Side-chain replacements in a minibinder against an EthD domain-containing protein

The target is an EthD domain-containing protein from Alphaproteobacteria.

Target sequence: MLAFLYPSAPGHVFDVGHWKDVHLPLGLGLTDKHLGIRPRKILLFGPARGGDLQADSAPFAAMAAVVFDDREGAERLATLFEFEEAARRLSADFPNYTAGPPAILISEIKEVTDIDAMIERFYEGEVSKTT

Starting binder sequence: MKADYVLVRISVFFEDKKGKKNVLPLVMIVPRTYAKTEEELEKAIAIAENSLRRFFESLGFKVKIKNKKEPKKFKS

All structures are predicted, and every effect on binding is a computed judgment of the modelled interface rather than a measurement.

Round 1 makes V30M and F55W in the starting binder, the initial reference. V30, in the second strand, only grazes target P101, while F55, in the first helix, rests on target P59 and F60. The variant ranks lower. It cannot be placed reliably on the target, so there are no contacts to show which of the larger side chains is responsible.

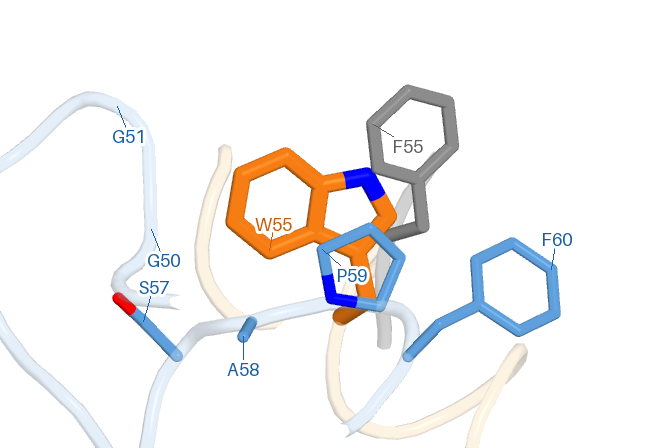
Binder replacement F55W, with the old side chain in gray, the new one in orange and target residues, including P59 and F60, in blue. In every panel, a dashed line is a polar contact in that particular model; the text counts only contacts that most of the models share.

Round 2 combines Y5W with F55V. Y5, in the binder's first strand, lies against target E82, and F55 covers target P59 and F60. The pair is computed to be unfavorable, again without a dependable bound structure. Valine may be too short to cover the proline and phenylalanine rings, although its effect is not isolated.

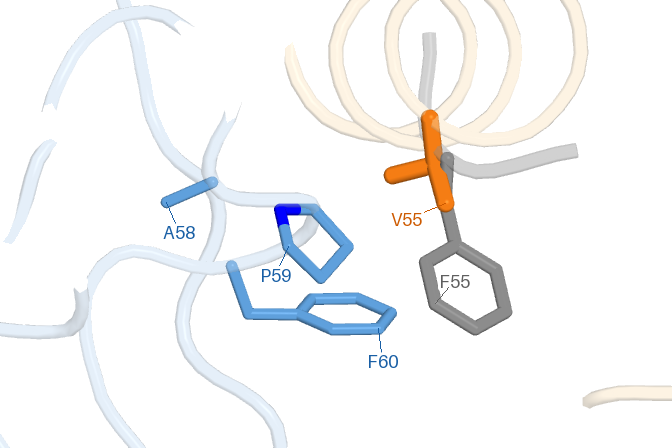
Binder replacement F55V beside target A58, P59 and F60.

In round 3, Y5H and F74V alter two binder rings that meet one stretch of the target, Y5 at E82 and the loop residue F74 at F83, E84 and A87. This design ranks lower. Both new side chains offer less nonpolar surface, but the binder's placement is too uncertain to confirm that explanation.

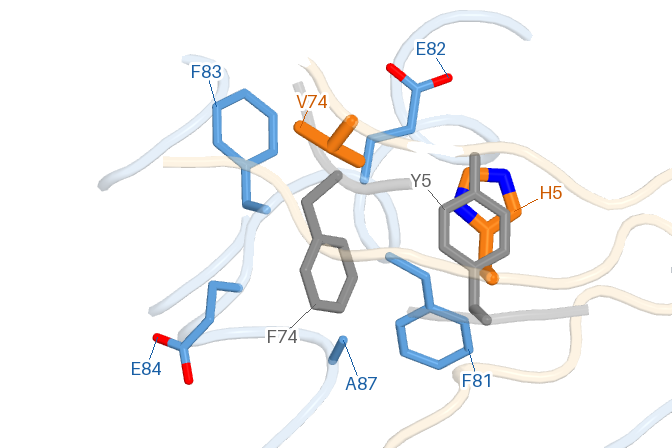
Binder replacements F74V and Y5H near target E82, F83, E84 and A87.

Round 4 introduces A48Q and K75R. A48, in the binder helix, scarcely reaches target P7, and the loop residue K75 forms a salt bridge with target E82. The variant ranks far higher and becomes the reference. Q48 hydrogen bonds to the backbone of target L5 and P101 and contacts P7 and A103. R75 keeps the salt bridge and adds a backbone hydrogen bond with target E82 and contact with F83. Filling the space beside the helix and securing the binder's tail may both contribute.

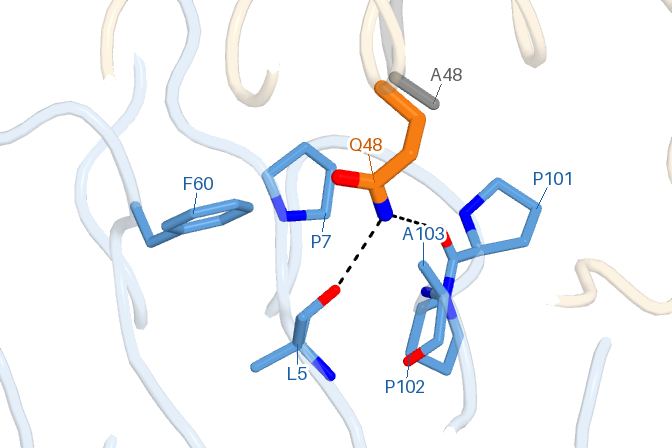
Binder replacement A48Q among target L5, P7, P101 and A103.

Round 5 tests V27N and Q48L. Binder V27 pairs through its backbone with target I104, and Q48 bonds to target L5 and P101. The ranking is essentially unchanged, and the reference stays. N27 preserves the pairing, which needs no particular side-chain group. L48 gives up the hydrogen bonds but still touches target P7 and A103, suggesting that nonpolar packing can serve about as well here.

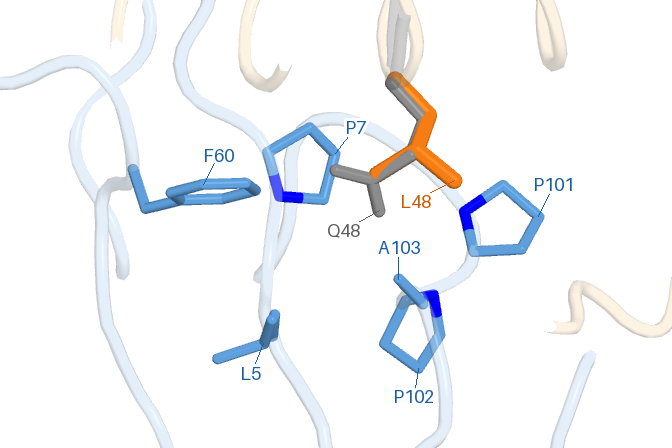
Binder replacement Q48L among target L5, P7, P101 and A103.

Round 6 brings I29V and Y34L. The binder's strand residue I29 contacts target F81 and I104, and its loop residue Y34 spans target S91, F94, P95 and P101. The combination is computed to be strongly unfavorable. V29 no longer reaches target I104, and L34 loses target P95. Reduced coverage of these nonpolar residues is a likely cause, with either site possibly at fault.

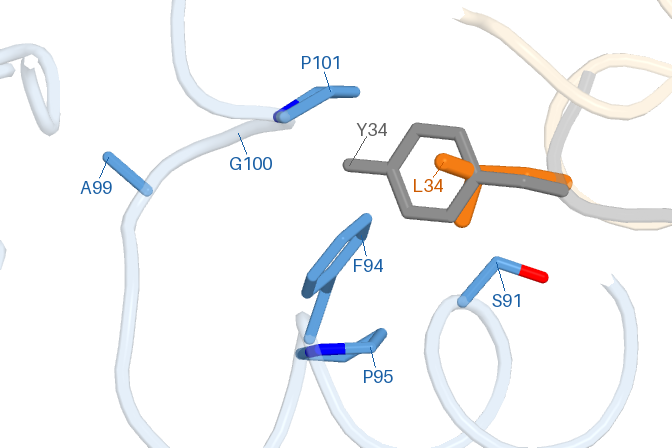
Binder replacement Y34L facing target S91, F94, P95 and P101.

Round 7 pairs P31S with Y34I. Binder P31 sits against target F81, A87 and S91, next to the patch under Y34. The design ranks lower. Of their former target contacts, S31 retains only A87 and I34 only S91. A short, branched side chain apparently cannot reach across the target's phenylalanine and prolines as tyrosine does.

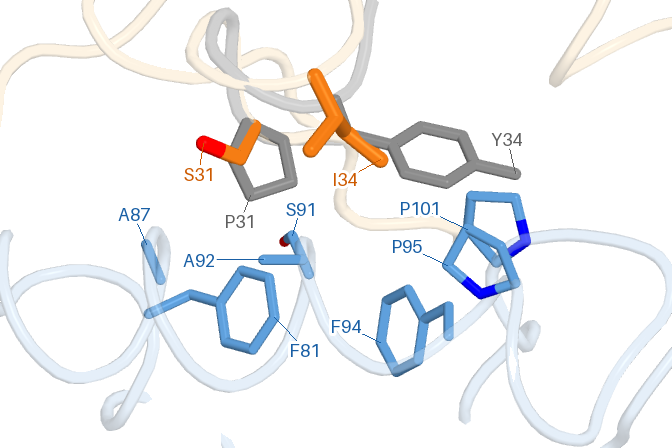
Binder replacements Y34I and P31S near target F81, A87, S91 and F94.

Round 8 makes P31A and I47L. P31 touches target F81, A87 and S91, and I47, in the helix, touches target P7 and A99. The result is computed to be favorable, and both replacements enter the reference. A31 keeps only target A87, while L47 adds target A9 to the existing contacts. Leucine branches farther from the backbone and generally suits helices better than isoleucine, which may help, though the alanine could also contribute.

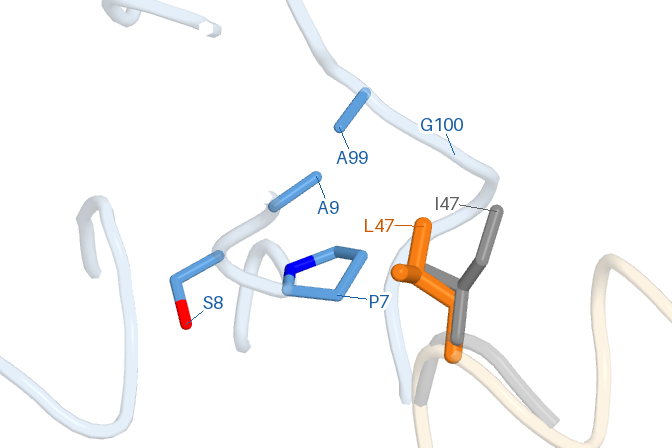
Binder replacement I47L beside target P7, A9 and A99.

In round 9, A31G and F74A trim two binder side chains. A31 contacts target A87, and F74 lies along target E82, F83, E84 and A87. The variant ranks about level with the reference and is not kept. G31 makes a backbone hydrogen bond to target S91, and A74 touches only target E84. Binder Y5 gains contact with target F81 and A87, perhaps compensating for the missing ring.

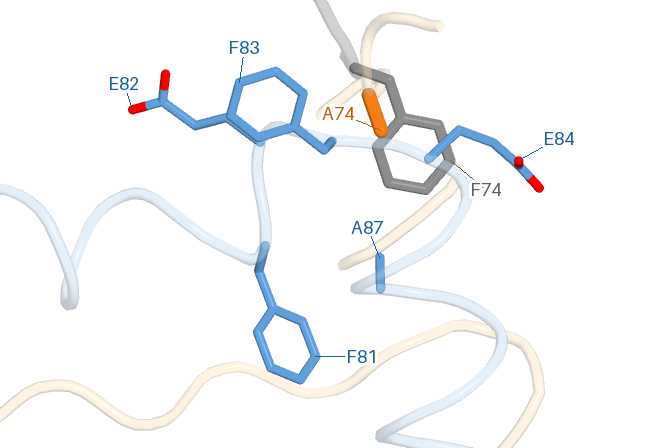
Binder replacement F74A alongside target E82, F83, E84 and A87.

Round 10 examines R54K and F74Y. In the binder helix, R54 hydrogen bonds to target S8 and the backbone of S57 and A58, and leans on P59. F74 covers target E82 to E84 and A87. The computed effect is roughly neutral, leaving the reference in place. Y74 reproduces the phenylalanine contacts, whereas K54 keeps only target P59, so the arginine's hydrogen bonds appear to add little.

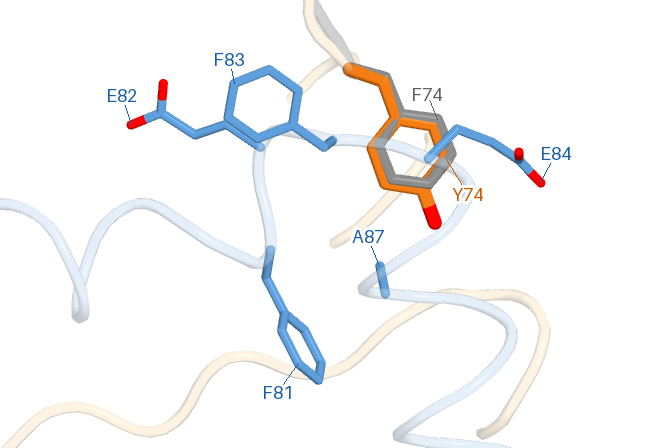
Binder replacement F74Y alongside target E82, F83, E84 and A87.

Round 11 joins Y34Q to A44V. Binder Y34 and the helix residue A44 both touch target P101, and the tyrosine also covers S91, F94 and P95. This variant ranks far lower. V44 still meets target P101, but Q34 holds only target S91, and binder A31 parts from target A87. A flexible polar amide is probably a poor substitute for a ring on this largely nonpolar surface.

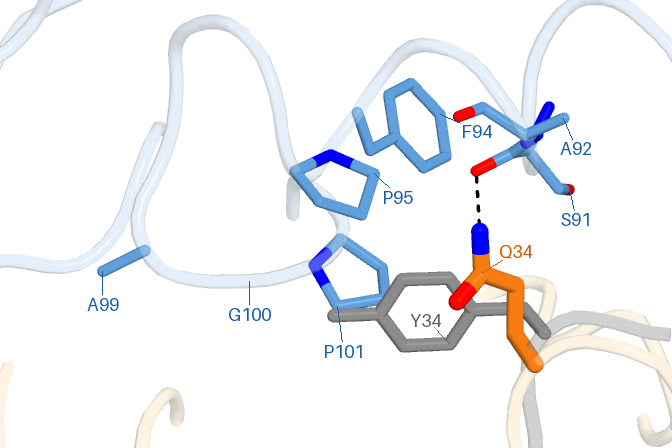
Binder replacement Y34Q facing target S91, F94, P95 and P101.

Round 12 makes L47F and F74I. L47 contacts target P7, A9 and A99, and F74 contacts target E82 to E84 and A87. Together they are computed to be strongly unfavorable. F47 loses target A99, I74 loses target A87, and binder Y5 and R75 both stop packing against target E82. Since alanine is tolerated at position 74 in round 9, any penalty from isoleucine may reflect its branched shape more than the absent ring.

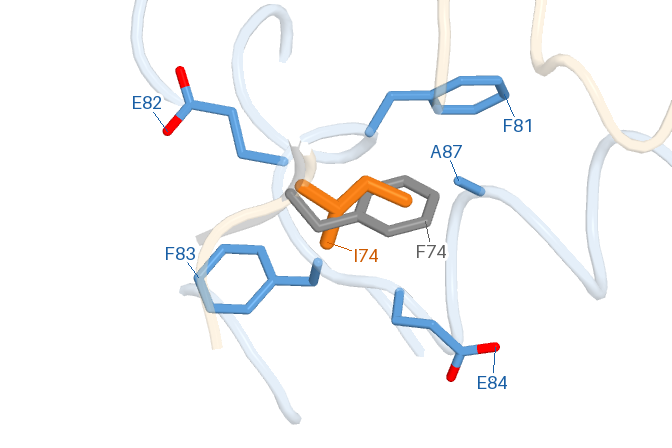
Binder replacement F74I alongside target E82, F83, E84 and A87.

In round 13, Q48V and R54K replace two hydrogen-bonding residues of the binder helix, Q48 linked to target L5 and P101 and R54 to target S8, S57 and A58. The ranking hardly moves, and neither is adopted. V48 rests on target P7 and A103 and K54 on target P59, without those bonds. Packing again seems sufficient at both sites.

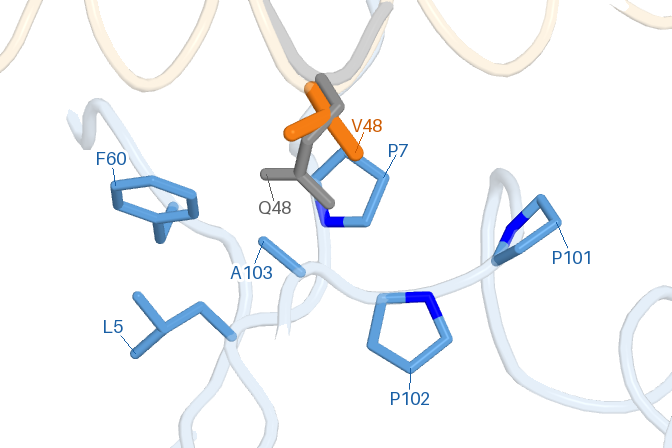
Binder replacement Q48V among target L5, P7, P101 and A103.

Round 14 tests Y34T and L47Y. Y34 spans target S91, F94, P95 and P101, while L47 meets target P7, A9 and A99. A far lower ranking results. T34 reaches only target S91, and Y47, like phenylalanine before it, loses target A99. Threonine is probably too small for its patch, and a rigid ring may fit poorly at position 47.

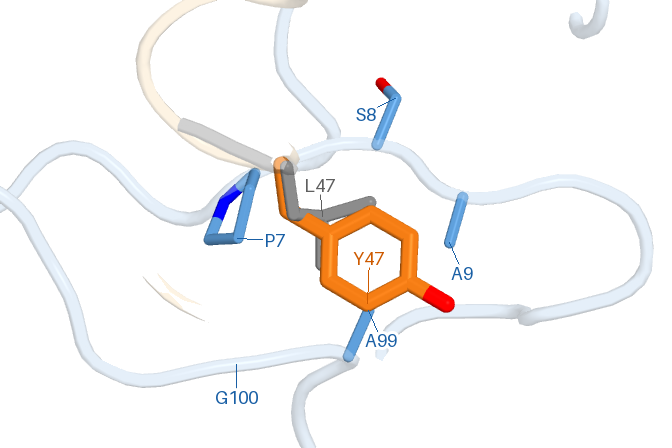
Binder replacement L47Y beside target P7, A9 and A99.

Round 15 changes the same binder residues, with the same initial contacts, through Y34Q and L47I. The pair is computed to be strongly unfavorable. Q34 is left with target S91 and I47 with target P7, and binder V27, M28 and A31 each lose a packing contact. Restoring isoleucine may cost something, but the resemblance to round 11 points toward the loss of tyrosine.

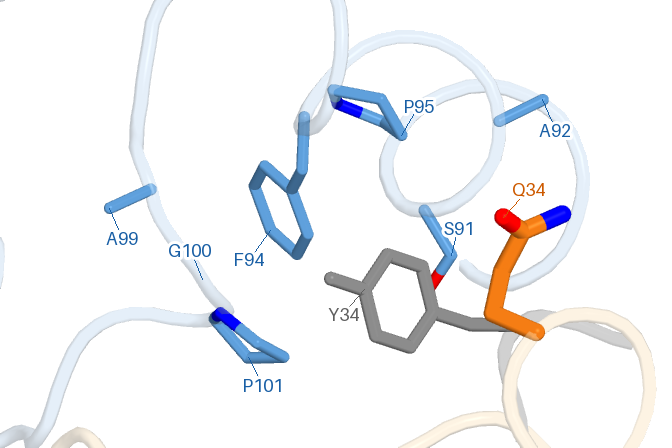
Binder replacement Y34Q near target S91, F94, P95 and P101.

Round 16 introduces Y5W and Q48E. Y5 touches target E82, and Q48 bonds to target L5 and P101 while contacting A103. No appreciable change is computed, so the reference stands. W5 stays on target E82, and E48 contacts target P7 and A103, with a modelled hydrogen bond to the A103 backbone. The tolerance of tryptophan here suggests that F55V is the costlier replacement in round 2, although the backgrounds differ.

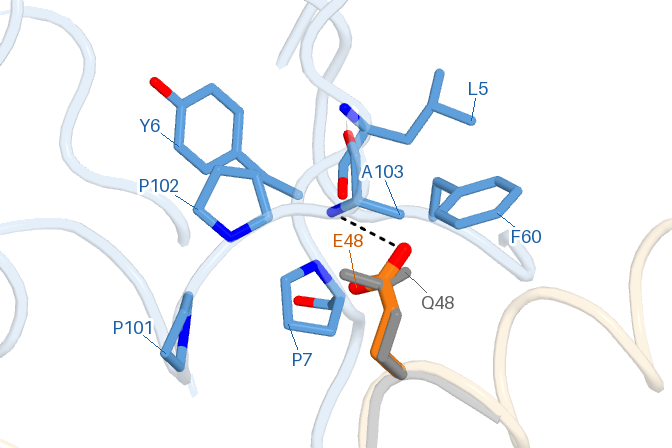
Binder replacement Q48E among target L5, P7, P101 and A103.

Round 17 combines I29P and R54M. I29 lies against target F81 and I104, and R54 contacts target P59 while bonding to S8, S57 and A58. The variant ranks higher and becomes the reference. P29 keeps both of the isoleucine's partners, M54 stays on target P59 without hydrogen bonds, and binder Y5 gains target F81. Proline may stiffen the strand in a suitable shape, and methionine may cover target P59 without the cost of partly burying a charge. The contacts do not establish which matters more.

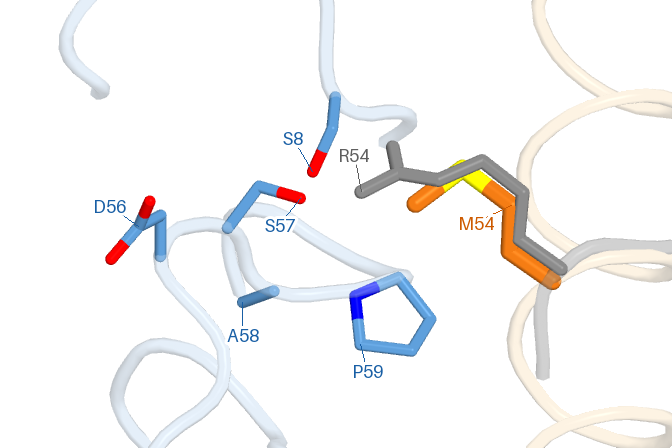
Binder replacement R54M near target S8, S57, A58 and P59.

In round 18, Y34Q and F55M remove two binder rings, one from target S91, F94, P95 and P101 and the other from target P59 and F60. The change is computed to be unfavorable. M55 retains both contacts, whereas Q34 again keeps only target S91 and binder A31 loses target A87. Position 34 is therefore the likelier source of the decline.

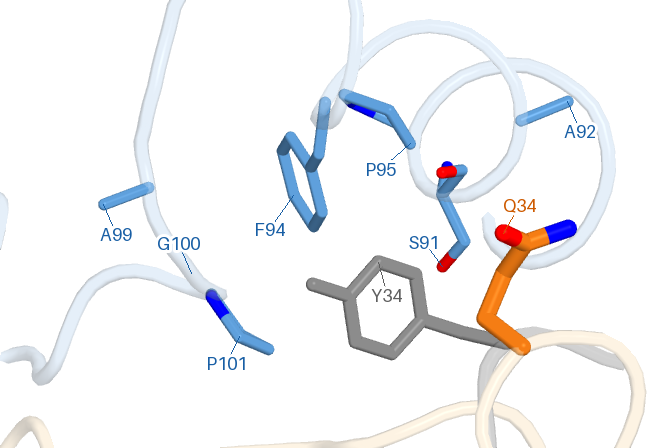
Binder replacement Y34Q opposite target S91, F94, P95 and P101.

Round 19 makes L26A and F74I. L26, in the second strand, rests on target L105, and F74 touches target E82, E84 and A87. The design ranks far lower. A26 only brushes target I104 and L105, and I74 shifts to target F83 and E84. As in round 12, binder Y5 and R75 lose their packing on target E82, suggesting that isoleucine disturbs its neighbors, though the shortened strand residue may share the cost.

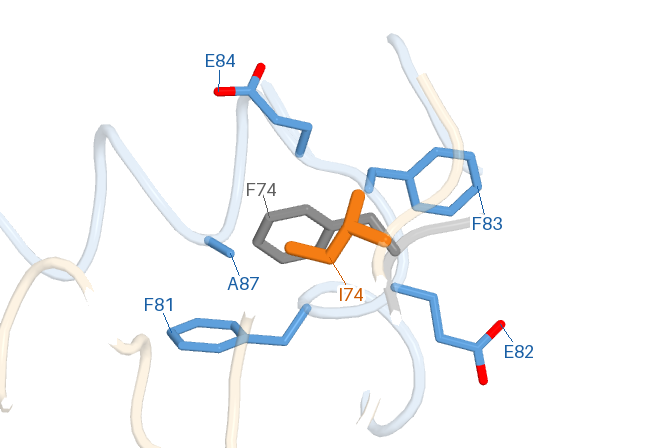
Binder replacement F74I near target E82, F83, E84 and A87.

The best design overall is the reference from round 17. It carries I29P, P31A, I47L, A48Q, R54M and K75R, ranks far higher than the start and has a confidently predicted interface.

Final binder sequence: MKADYVLVRISVFFEDKKGKKNVLPLVMPVARTYAKTEEELEKAIALQENSLRMFFESLGFKVKIKNKKEPKKFRS

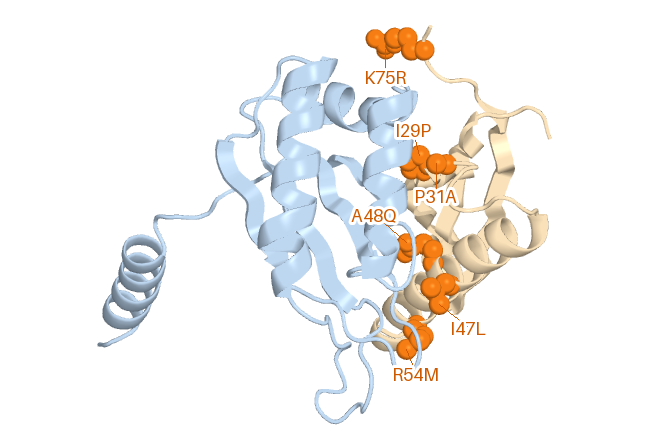
The whole final complex, with the target in pale blue, the binder in pale orange and side chains that differ from the start as orange spheres.

The predictions favor a binder that pairs a strand with the target and surrounds it with mostly nonpolar packing. Binder V27 supplies the backbone pairing with target I104, flanked by L26 on target L105, M28 on target P101 and A103, and P29 on target F81 and I104. A small residue suffices at position 31. The most consistent preference is for tyrosine at binder position 34, across target S91, F94, P95 and P101. Every variant with leucine, isoleucine, threonine or glutamine there ranks lower, although each also carries a second replacement.

Along the binder helix, the predictions favor leucine at 47, against target P7, A9 and A99, and probably something larger than alanine at 48, where glutamine, leucine, valine and glutamate variants rank alike. Position 54 appears to need no charge, and methionine suits it. Binder S51, never varied, hydrogen bonds to the target backbone, while L52 and F55 cover target F60. Around target E82, the favored arrangement has an aromatic residue at binder position 5, phenylalanine or tyrosine at 74 (with alanine tolerated in one pairing) and a salt-bridging arginine at 75. On the evidence of these paired replacements, the changes to avoid are loss of Y34, isoleucine or valine at 74, aromatic rings at 47, valine or tryptophan at 55, and possibly alanine at 26 or valine at 29.